The site on large ribosomal subunit protein bL21 posed a mixed chemical problem. Its strands set greasy side chains among charged and polar ones and offered backbone groups for hydrogen bonding, so a binder had to cover nonpolar surface without leaving buried polar atoms unpaired. Every structure and every effect on binding described here came from a model's predictions, and none was measured.

Target sequence: MYAIVRSGGRQHKVAVGDVLEIDKVAAEAGSELRLQPLLLVDGESVTSDLDSLSKVSVTAEVIAETKGPKIRILKFKNKTGYRKRQGHRQRHTQVKVTGIES

Starting nanobody: EVQLQASGGGFVQPGGSLRLSCAASGATSNPILSGWFRQAPGKEREFVSAIDWGDTPTHYYADSVKGRFTISRDNSKNTVYLQMNSLRAEDTATYYCAWFEARGKYDIYLYWGQGTQVTVSS

Computed backbone of the complex, before any changes:
Amino acid sequence: MYAIVRSGGRQHKVAVGDVLEIDKVAAEAGSELRLQPLLLVDGESVTSDLDSLSKVSVTAEVIAETKGPKIRILKFKNKTGYRKRQGHRQRHTQVKVTGIES
Amino acid sequence: EVQLQASGGGFVQPGGSLRLSCAASGATSNPILSGWFRQAPGKEREFVSAIDWGDTPTHYYADSVKGRFTISRDNSKNTVYLQMNSLRAEDTATYYCAWFEARGKYDIYLYWGQGTQVTVSS
């Protein structure tokens, strides 16, 4: 059994026990999150209609805040002409999927 | 970037048959799941059928189409097919193919085709 969930404009395939990174959310370690289900696949069954999905609960526990890969952003200053390099790392929230209940 | 081309729709009398196909281009890997959803005017999009891309695929059907529709795939052509038999007026809808592409261990991208019209009428 697995679900397709949406978090922060991204979609993830999740099953109970999975540990994954989602886009950062304001939540402390140990707190519970509910992830929005888009699709539930269970045995030979697929659930996708809004009424049935409203009864589906995908729960996860927050583990930590993490940083994604470092990326380089190349910027040019107007008028004065200087090139500037800027490092950036996207913040993520690491979660453990604790339940998928329908 | 995956682009989906859906085809095979048309007008058919009740009891007739149609075969839909959805060809994917630009895919860099096999999807985890692909299939068909449909939407009739004034209704929400609903699941019709799907197939996983494993070596021994699971075939999924909505209860309303079981026994009448058969989903299949051709991996060499990156194409999924829906054979629709014993068509009924309530099967009238725009049929959209869906493609769930894996972009890492847990990340997926969902792509939709433009739809193909199926009309079942006397």

Residues are numbered sequentially along each chain, not by an antibody scheme. At the start, the binder's CDR3 ran along target residues Arg10 to Lys13, while framework residues met the target between Val41 and Leu50. Every change was made to the binder, always on the best design so far, the incumbent.

## Design 1

With Ile32Glu, Thr58Asn, Tyr106Pro and Tyr109Lys, predicted binding was far weaker than for the starting nanobody. No reliable complex emerged. Binder Tyr106 had rested against target Asp18, Val19 and Leu20 and shared a backbone hydrogen bond with target Lys13. Proline lacks both an aromatic ring and a backbone NH, making it a plausible culprit among the four changes.

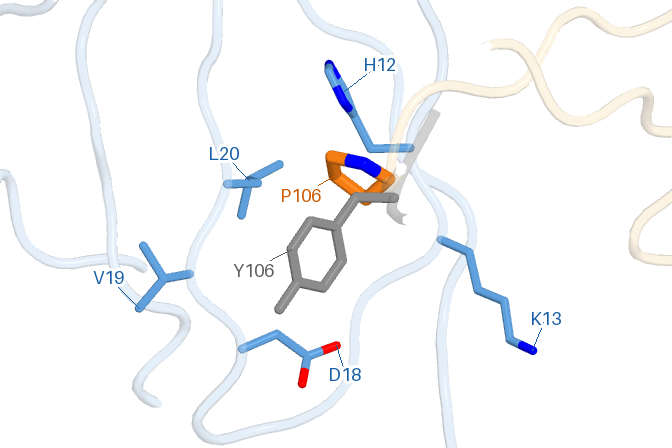
Tyr106Pro near target Lys13, Asp18, Val19 and Leu20, with the old side chain gray, the new one orange and target residues blue. Throughout, dashed lines are the polar contacts of just the one model drawn; the description keeps to bonds found in a majority of the models.

## Design 2

Tyr106Ile and Asp107Thr underperformed badly in silico, leaving the binding mode uncertain. Binder Asp107 had formed a salt bridge with target Arg10 and a hydrogen bond to target His12. Threonine cannot supply the charge, and isoleucine is a poor stand-in for a flat ring; either loss could have mattered.

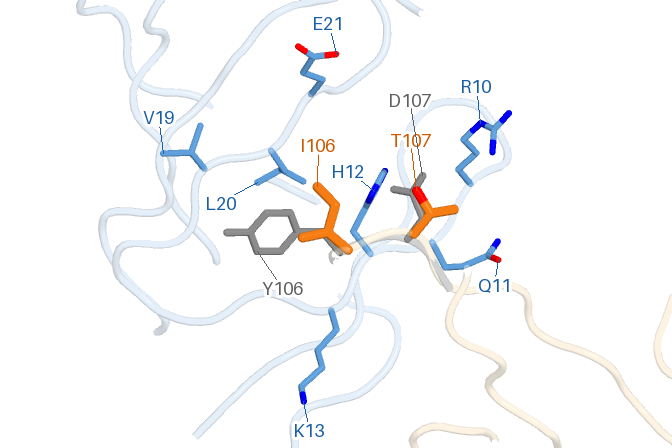
Tyr106Ile and Asp107Thr near target Arg10, His12, Lys13 and Leu20.

## Design 3

Phe100Tyr and Ile108Val came out ahead in the prediction, and this design became the incumbent. Binder Tyr100 kept the phenylalanine's contacts with target Ile4 and Leu39. Binder Val108 retained the backbone hydrogen bond to target Gln11 and still lay against Gln11 and His12, but exchanged contact with target Ile4 for Lys13. The smaller side chain may have let the loop settle more closely, though neither change was tested alone.

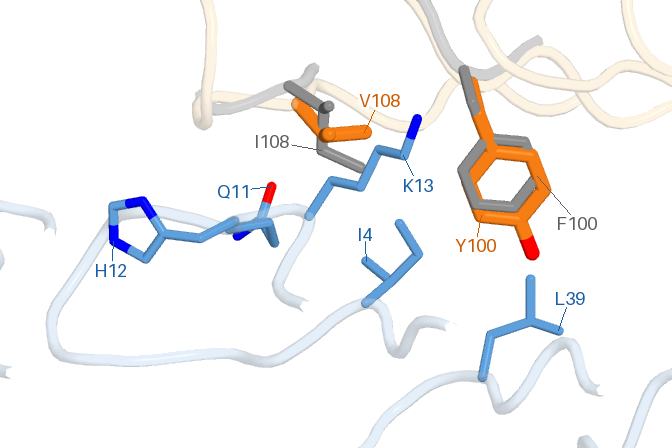
Ile108Val and Phe100Tyr with target Ile4, Gln11, His12, Lys13 and Leu39.

## Design 4

The combination of Leu33Tyr, Asp107Thr, Val108Thr and Tyr109His was far inferior by the score. The model could not place the binder with confidence. Threonine at 107 again removed the charge facing target Arg10, while threonine at 108 put a hydroxyl where valine had made nonpolar contact. Binder Leu33 and Tyr109 had only grazed the target.

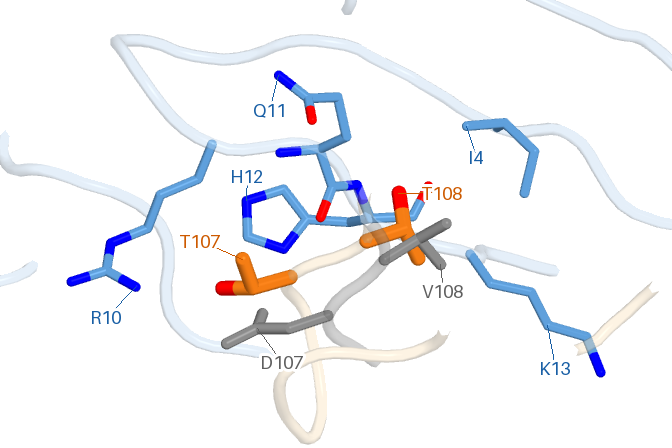
Val108Thr and Asp107Thr, overlaid on the earlier pose, beside target Arg10, Gln11 and His12.

## Design 5

Ile32Tyr with Asp107Leu gave much weaker predicted binding. Binder Leu107 still lay against target Arg10, but the salt bridge and the hydrogen bond to target His12 were gone. Binder Tyr32 kept the isoleucine's contact with target Lys13 and lost that with Tyr2. Mere contact with the arginine seemed a poor substitute for charge pairing, although position 32 may have contributed.

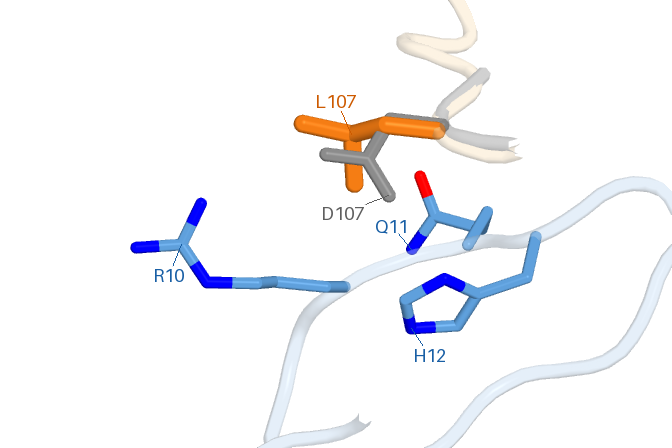
Asp107Leu beside target Arg10, Gln11 and His12.

## Design 6

Gly54Lys, Arg103Lys, Lys105Arg and Leu110Asp together fell far behind in the prediction. No dependable pose was found. Binder Leu110 had just brushed target Gln11, and the other positions had no persistent contact, so the contacts did not explain the loss.

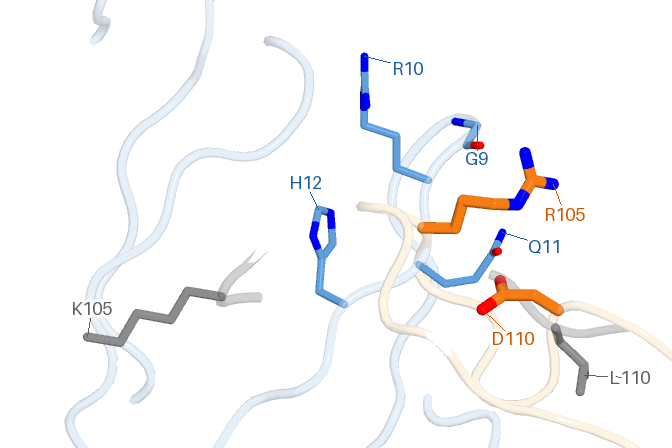
Lys105Arg and Leu110Asp, overlaid on the earlier pose, near target Gly9 to His12.

## Design 7

A design carrying Ile32Val, Tyr106Lys, Asp107Ser and Val108Ile underperformed by a wide margin in silico. Its placement was unresolved. In the incumbent, binder Tyr106 also hydrogen-bonded to the backbone of target Val19. Exchanging that ring for lysine while removing the neighbouring acid made the loop more positive opposite target Arg10 and Lys13, which probably hurt.

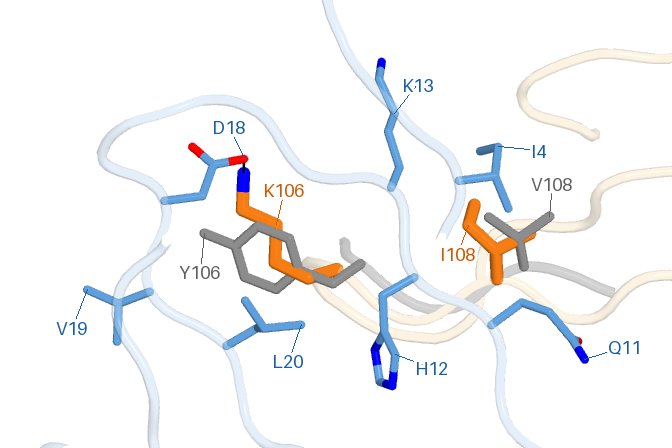
Tyr106Lys and Val108Ile near target Ile4, Lys13, Val19 and Leu20.

## Design 8

Ala102Met, Arg103Pro, Asp107Glu and Leu110Asp made predicted binding stronger, and all four were carried into the new incumbent. Binder Met102 reached target Lys13, which alanine had not done and which binder Ile32 now largely released. Binder Glu107 preserved the salt bridge to target Arg10 but not the hydrogen bond to His12. Binder Asp110 turned a glancing contact with target Gln11 into a hydrogen bond, while Pro103 stayed clear of the target.

Elsewhere, binder Tyr60 gained contact with target Ser45, and binder Val108 with target Ile4. A more negative, perhaps stiffer loop may have suited this basic strand, but no single change could be credited. Leu110Asp, also present in design 6, was evidently acceptable in this company.

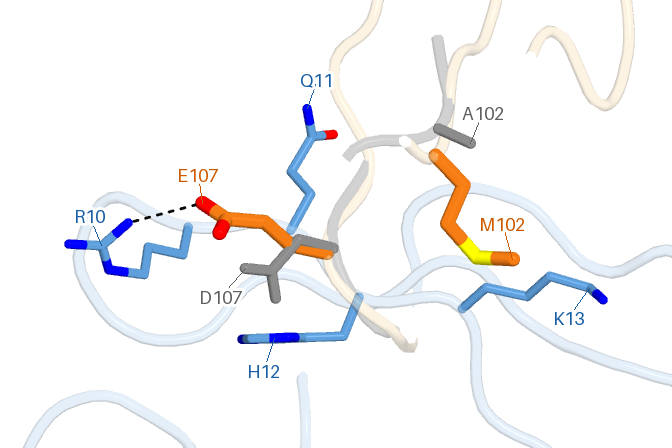
Asp107Glu and Ala102Met along target Arg10, Gln11, His12 and Lys13.

## Design 9

Asp55Pro and Thr56Asn proved greatly inferior by the score. The prediction settled on no trustworthy complex. Neither CDR2 position had held a lasting contact with the target, so the contacts offered no explanation.

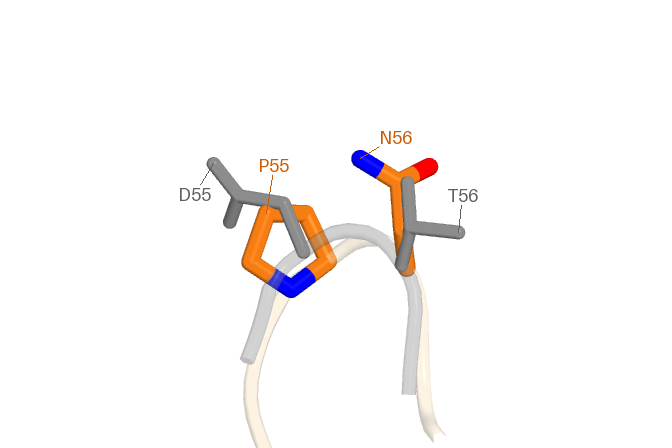
Thr56Asn and Asp55Pro, overlaid on the earlier pose, with no target residue close enough to draw.

## Design 10

After Tyr100Arg, Glu107Ala, Val108Tyr and Asp110Gln, predicted binding was much weaker. The binder had no well-defined placement. The changes removed the acids that had paired with target Arg10 and Gln11, and put a charge and a bulky ring at positions that had covered target Ile4. Any of these could have been costly.

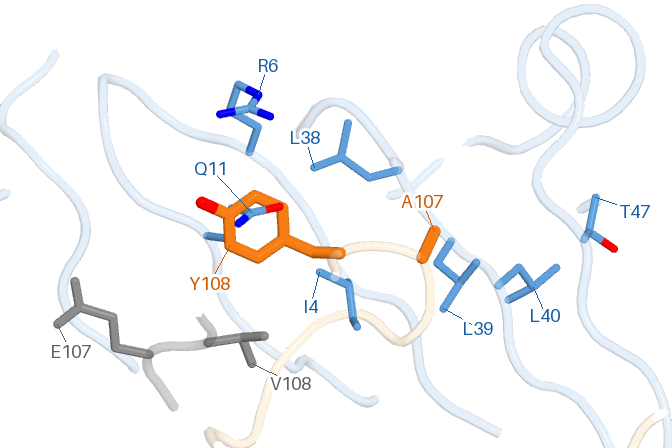
Val108Tyr and Glu107Ala, overlaid on the earlier pose, near target Ile4, Gln11, Leu38 and Leu39.

## Design 11

Leu33Ile and Glu107Ala came out well behind in the prediction, with no credible docking. Binder Leu33 had only skimmed target Tyr2, Leu39 and Val41, and its replacement was conservative. Removing the carboxylate that paired with target Arg10 was the likelier cause.

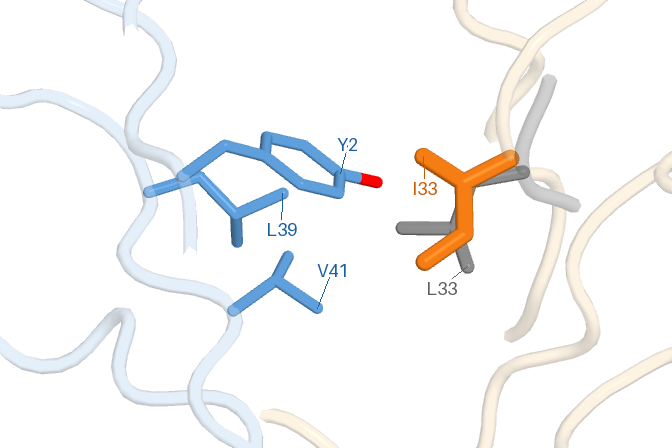
Leu33Ile near target Tyr2, Leu39 and Val41.

## Design 12

Thr28Ile plus Asp55Pro underperformed heavily in silico. The complex was again uncertain, although neither binder position had engaged the target consistently. An indirect effect on loop shape was possible, but the contacts gave no evidence for it.

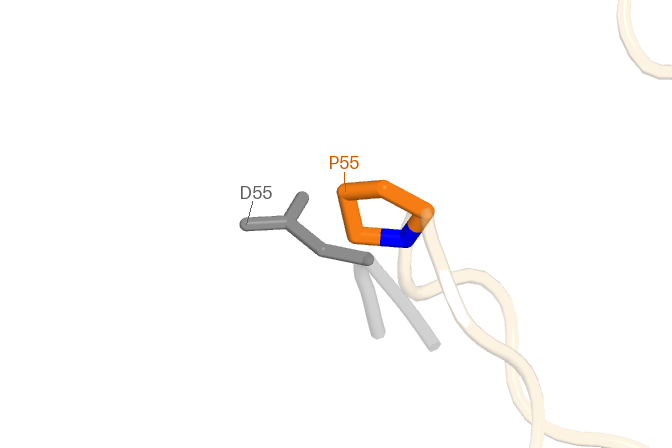
Asp55Pro, overlaid on the earlier pose, with the target too distant to draw.

## Design 13

Tyr106Trp and Val108Tyr were far inferior by the score. The pose shifted: binder Trp106 lay against target Arg10, away from Asp18, Val19 and Leu20, and binder Tyr108 met target Ile4, Gln11, Leu38 and Leu39. The backbone hydrogen bonds to target Lys13 and Gln11 both disappeared.

The framework moved too, with binder Glu44 losing target Leu50 and binder Leu33 and Phe37 finding target Val46. The larger side chains apparently could not fit the original alignment, and the new contacts did not compensate.

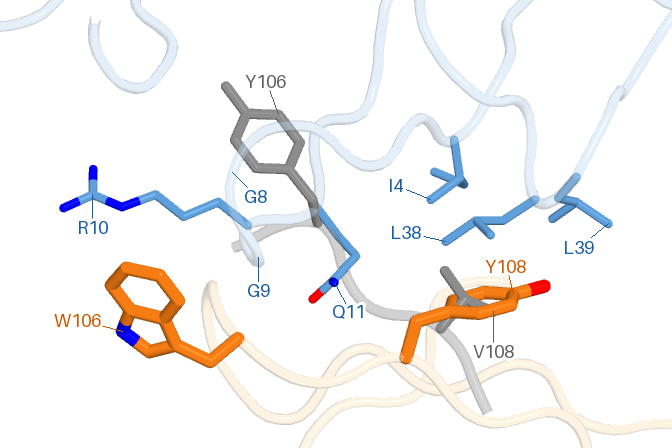
Val108Tyr and Tyr106Trp, with the old binder overlaid on the new pose, near target Ile4, Arg10, Gln11 and Leu39.

## Design 14

Gly54Lys with Asp55Pro left predicted binding about the same, and the incumbent was retained. Neither binder position engaged the target before or after. Since proline at 55 was tolerated here, the losses in designs 9 and 12 more likely involved Thr56Asn and Thr28Ile, alone or in combination with it.

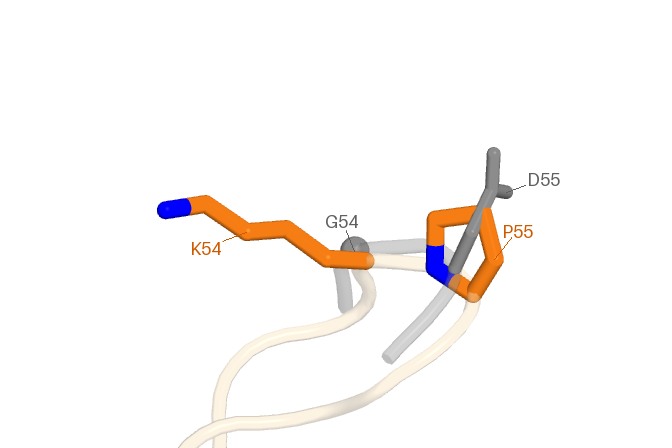
Gly54Lys and Asp55Pro, with no target residue within drawing range.

## Design 15

Ile32Ser and Asp110Tyr finished far behind in the prediction. No convincing arrangement was returned. Binder Asp110 had hydrogen-bonded to target Gln11, whereas Ile32 made only slight contact with target Lys13. Leucine had served at 110 earlier, so the trouble may have been tyrosine's bulk or the polar serine at 32 as much as the lost acid.

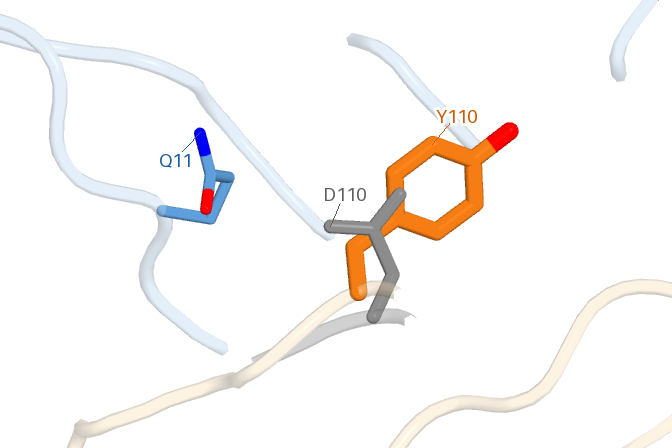
Asp110Tyr beside target Gln11.

## Design 16

For Glu107Leu and Val108Ile, predicted binding was far weaker. The binder's position could not be established. Isoleucine at 108 had been compatible with the starting pose, so suspicion fell mainly on leucine at 107, which could not form the salt bridge to target Arg10.

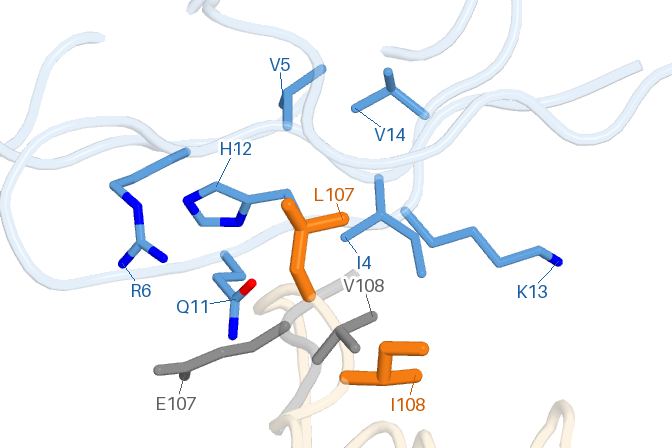
Glu107Leu and Val108Ile, overlaid on the earlier pose, near target Ile4, Gln11, His12 and Lys13.

## Design 17

Tyr106Gly and Tyr109Arg underperformed sharply in silico. Binder Gly106 kept the backbone hydrogen bond with target Lys13 but lost the contacts with Asp18, Val19 and Leu20, including the hydrogen bond to Val19. Position 109 remained marginal, near target Gln11. Backbone pairing seemed insufficient without the ring, though an added positive charge near target Arg10 may also have hurt.

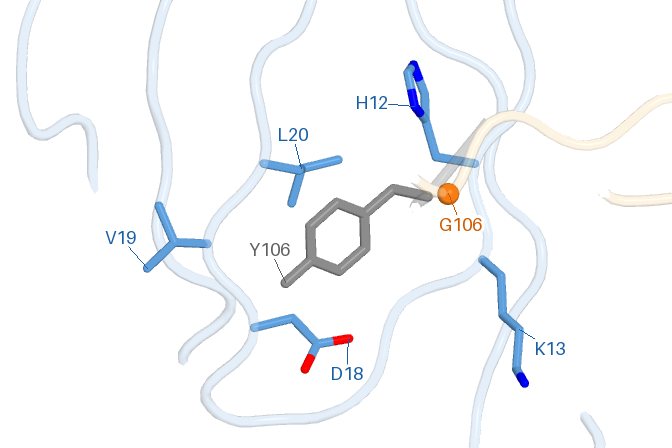
Tyr106Gly beside target Lys13, Asp18, Val19 and Leu20.

## Design 18

Ile32Arg and Glu107Gln were much inferior by the score. Binder Gln107 lost the salt bridge to target Arg10 and merely grazed Gln11. Binder Arg32 found no stable partner, while Met102 gained contact with target Tyr2. Glutamine is nearly the same shape as glutamate, which pointed to charge as the requirement at 107, although the new arginine confounded the comparison.

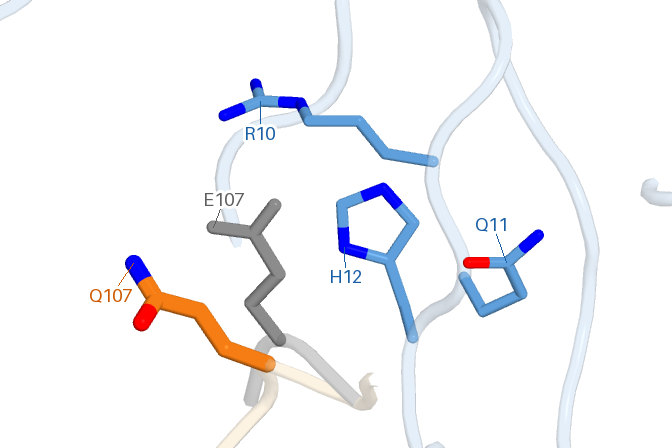
Glu107Gln near target Arg10, Gln11 and His12.

## Design 19

Ile32Phe and Tyr100Trp came out roughly level in the prediction and were not carried forward. Binder Phe32 lay against target Tyr2, Ile4 and Lys13, where isoleucine had hardly reached, and binder Trp100 added target Leu39 to its contact with Ile4. However, binder Tyr106 lost its hydrogen bond to target Val19, and binder Val108 lost target Ile4. The gains and losses may have cancelled.

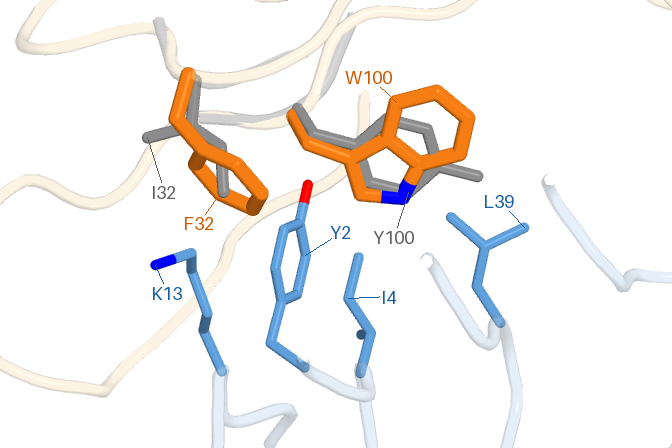
Tyr100Trp and Ile32Phe with target Tyr2, Ile4, Lys13 and Leu39.

## The best design and what the target wanted

Design 8 was the best overall, with a confidently modelled interface and far stronger predicted binding than the start. It carried Phe100Tyr, Ala102Met, Arg103Pro, Asp107Glu, Ile108Val and Leu110Asp.

Final nanobody: EVQLQASGGGFVQPGGSLRLSCAASGATSNPILSGWFRQAPGKEREFVSAIDWGDTPTHYYADSVKGRFTISRDNSKNTVYLQMNSLRAEDTATYYCAWYEMPGKYEVYDYWGQGTQVTVSS

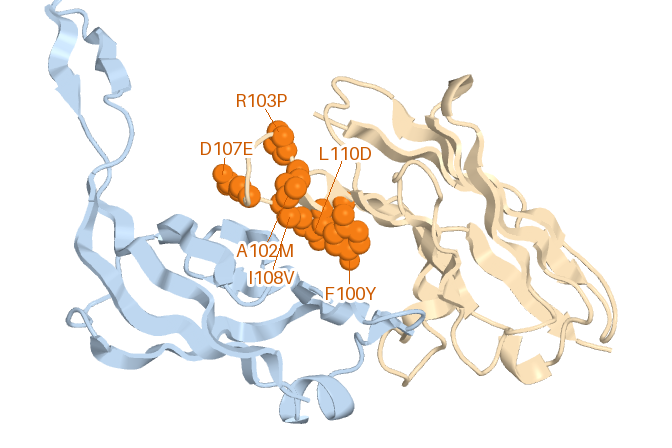
The whole final complex, with the target pale blue, the binder pale orange and side chains that differ from the start as orange spheres.

The predictions favored an interface centred on binder positions 106 to 108, whose backbone paired with target Lys13 and Gln11. They preferred tyrosine at 106, covering target Asp18, Val19 and Leu20; an acid, aspartate or glutamate, at 107 opposite target Arg10; and a compact branched hydrophobe at 108, valine in the best design. Every design that replaced Tyr106 or neutralized 107 did much worse, though always with another change alongside.

Around that core, the favored design had an aromatic ring at 100 over target Ile4, methionine at 102 against target Lys13, and aspartate at 110 hydrogen-bonded to target Gln11. Binder framework residues Phe37, Glu44, Phe47 and Tyr60 formed a second patch against the target between Val41 and Leu50, but were never varied.

The predictions argued against removing the charge at 107, crowding 106 and 108 with larger rings, and probably adding positive charge opposite the basic strand. Extra aromatic bulk at 32 and 100 brought no net gain, and distance from the interface did not guarantee that a change was harmless.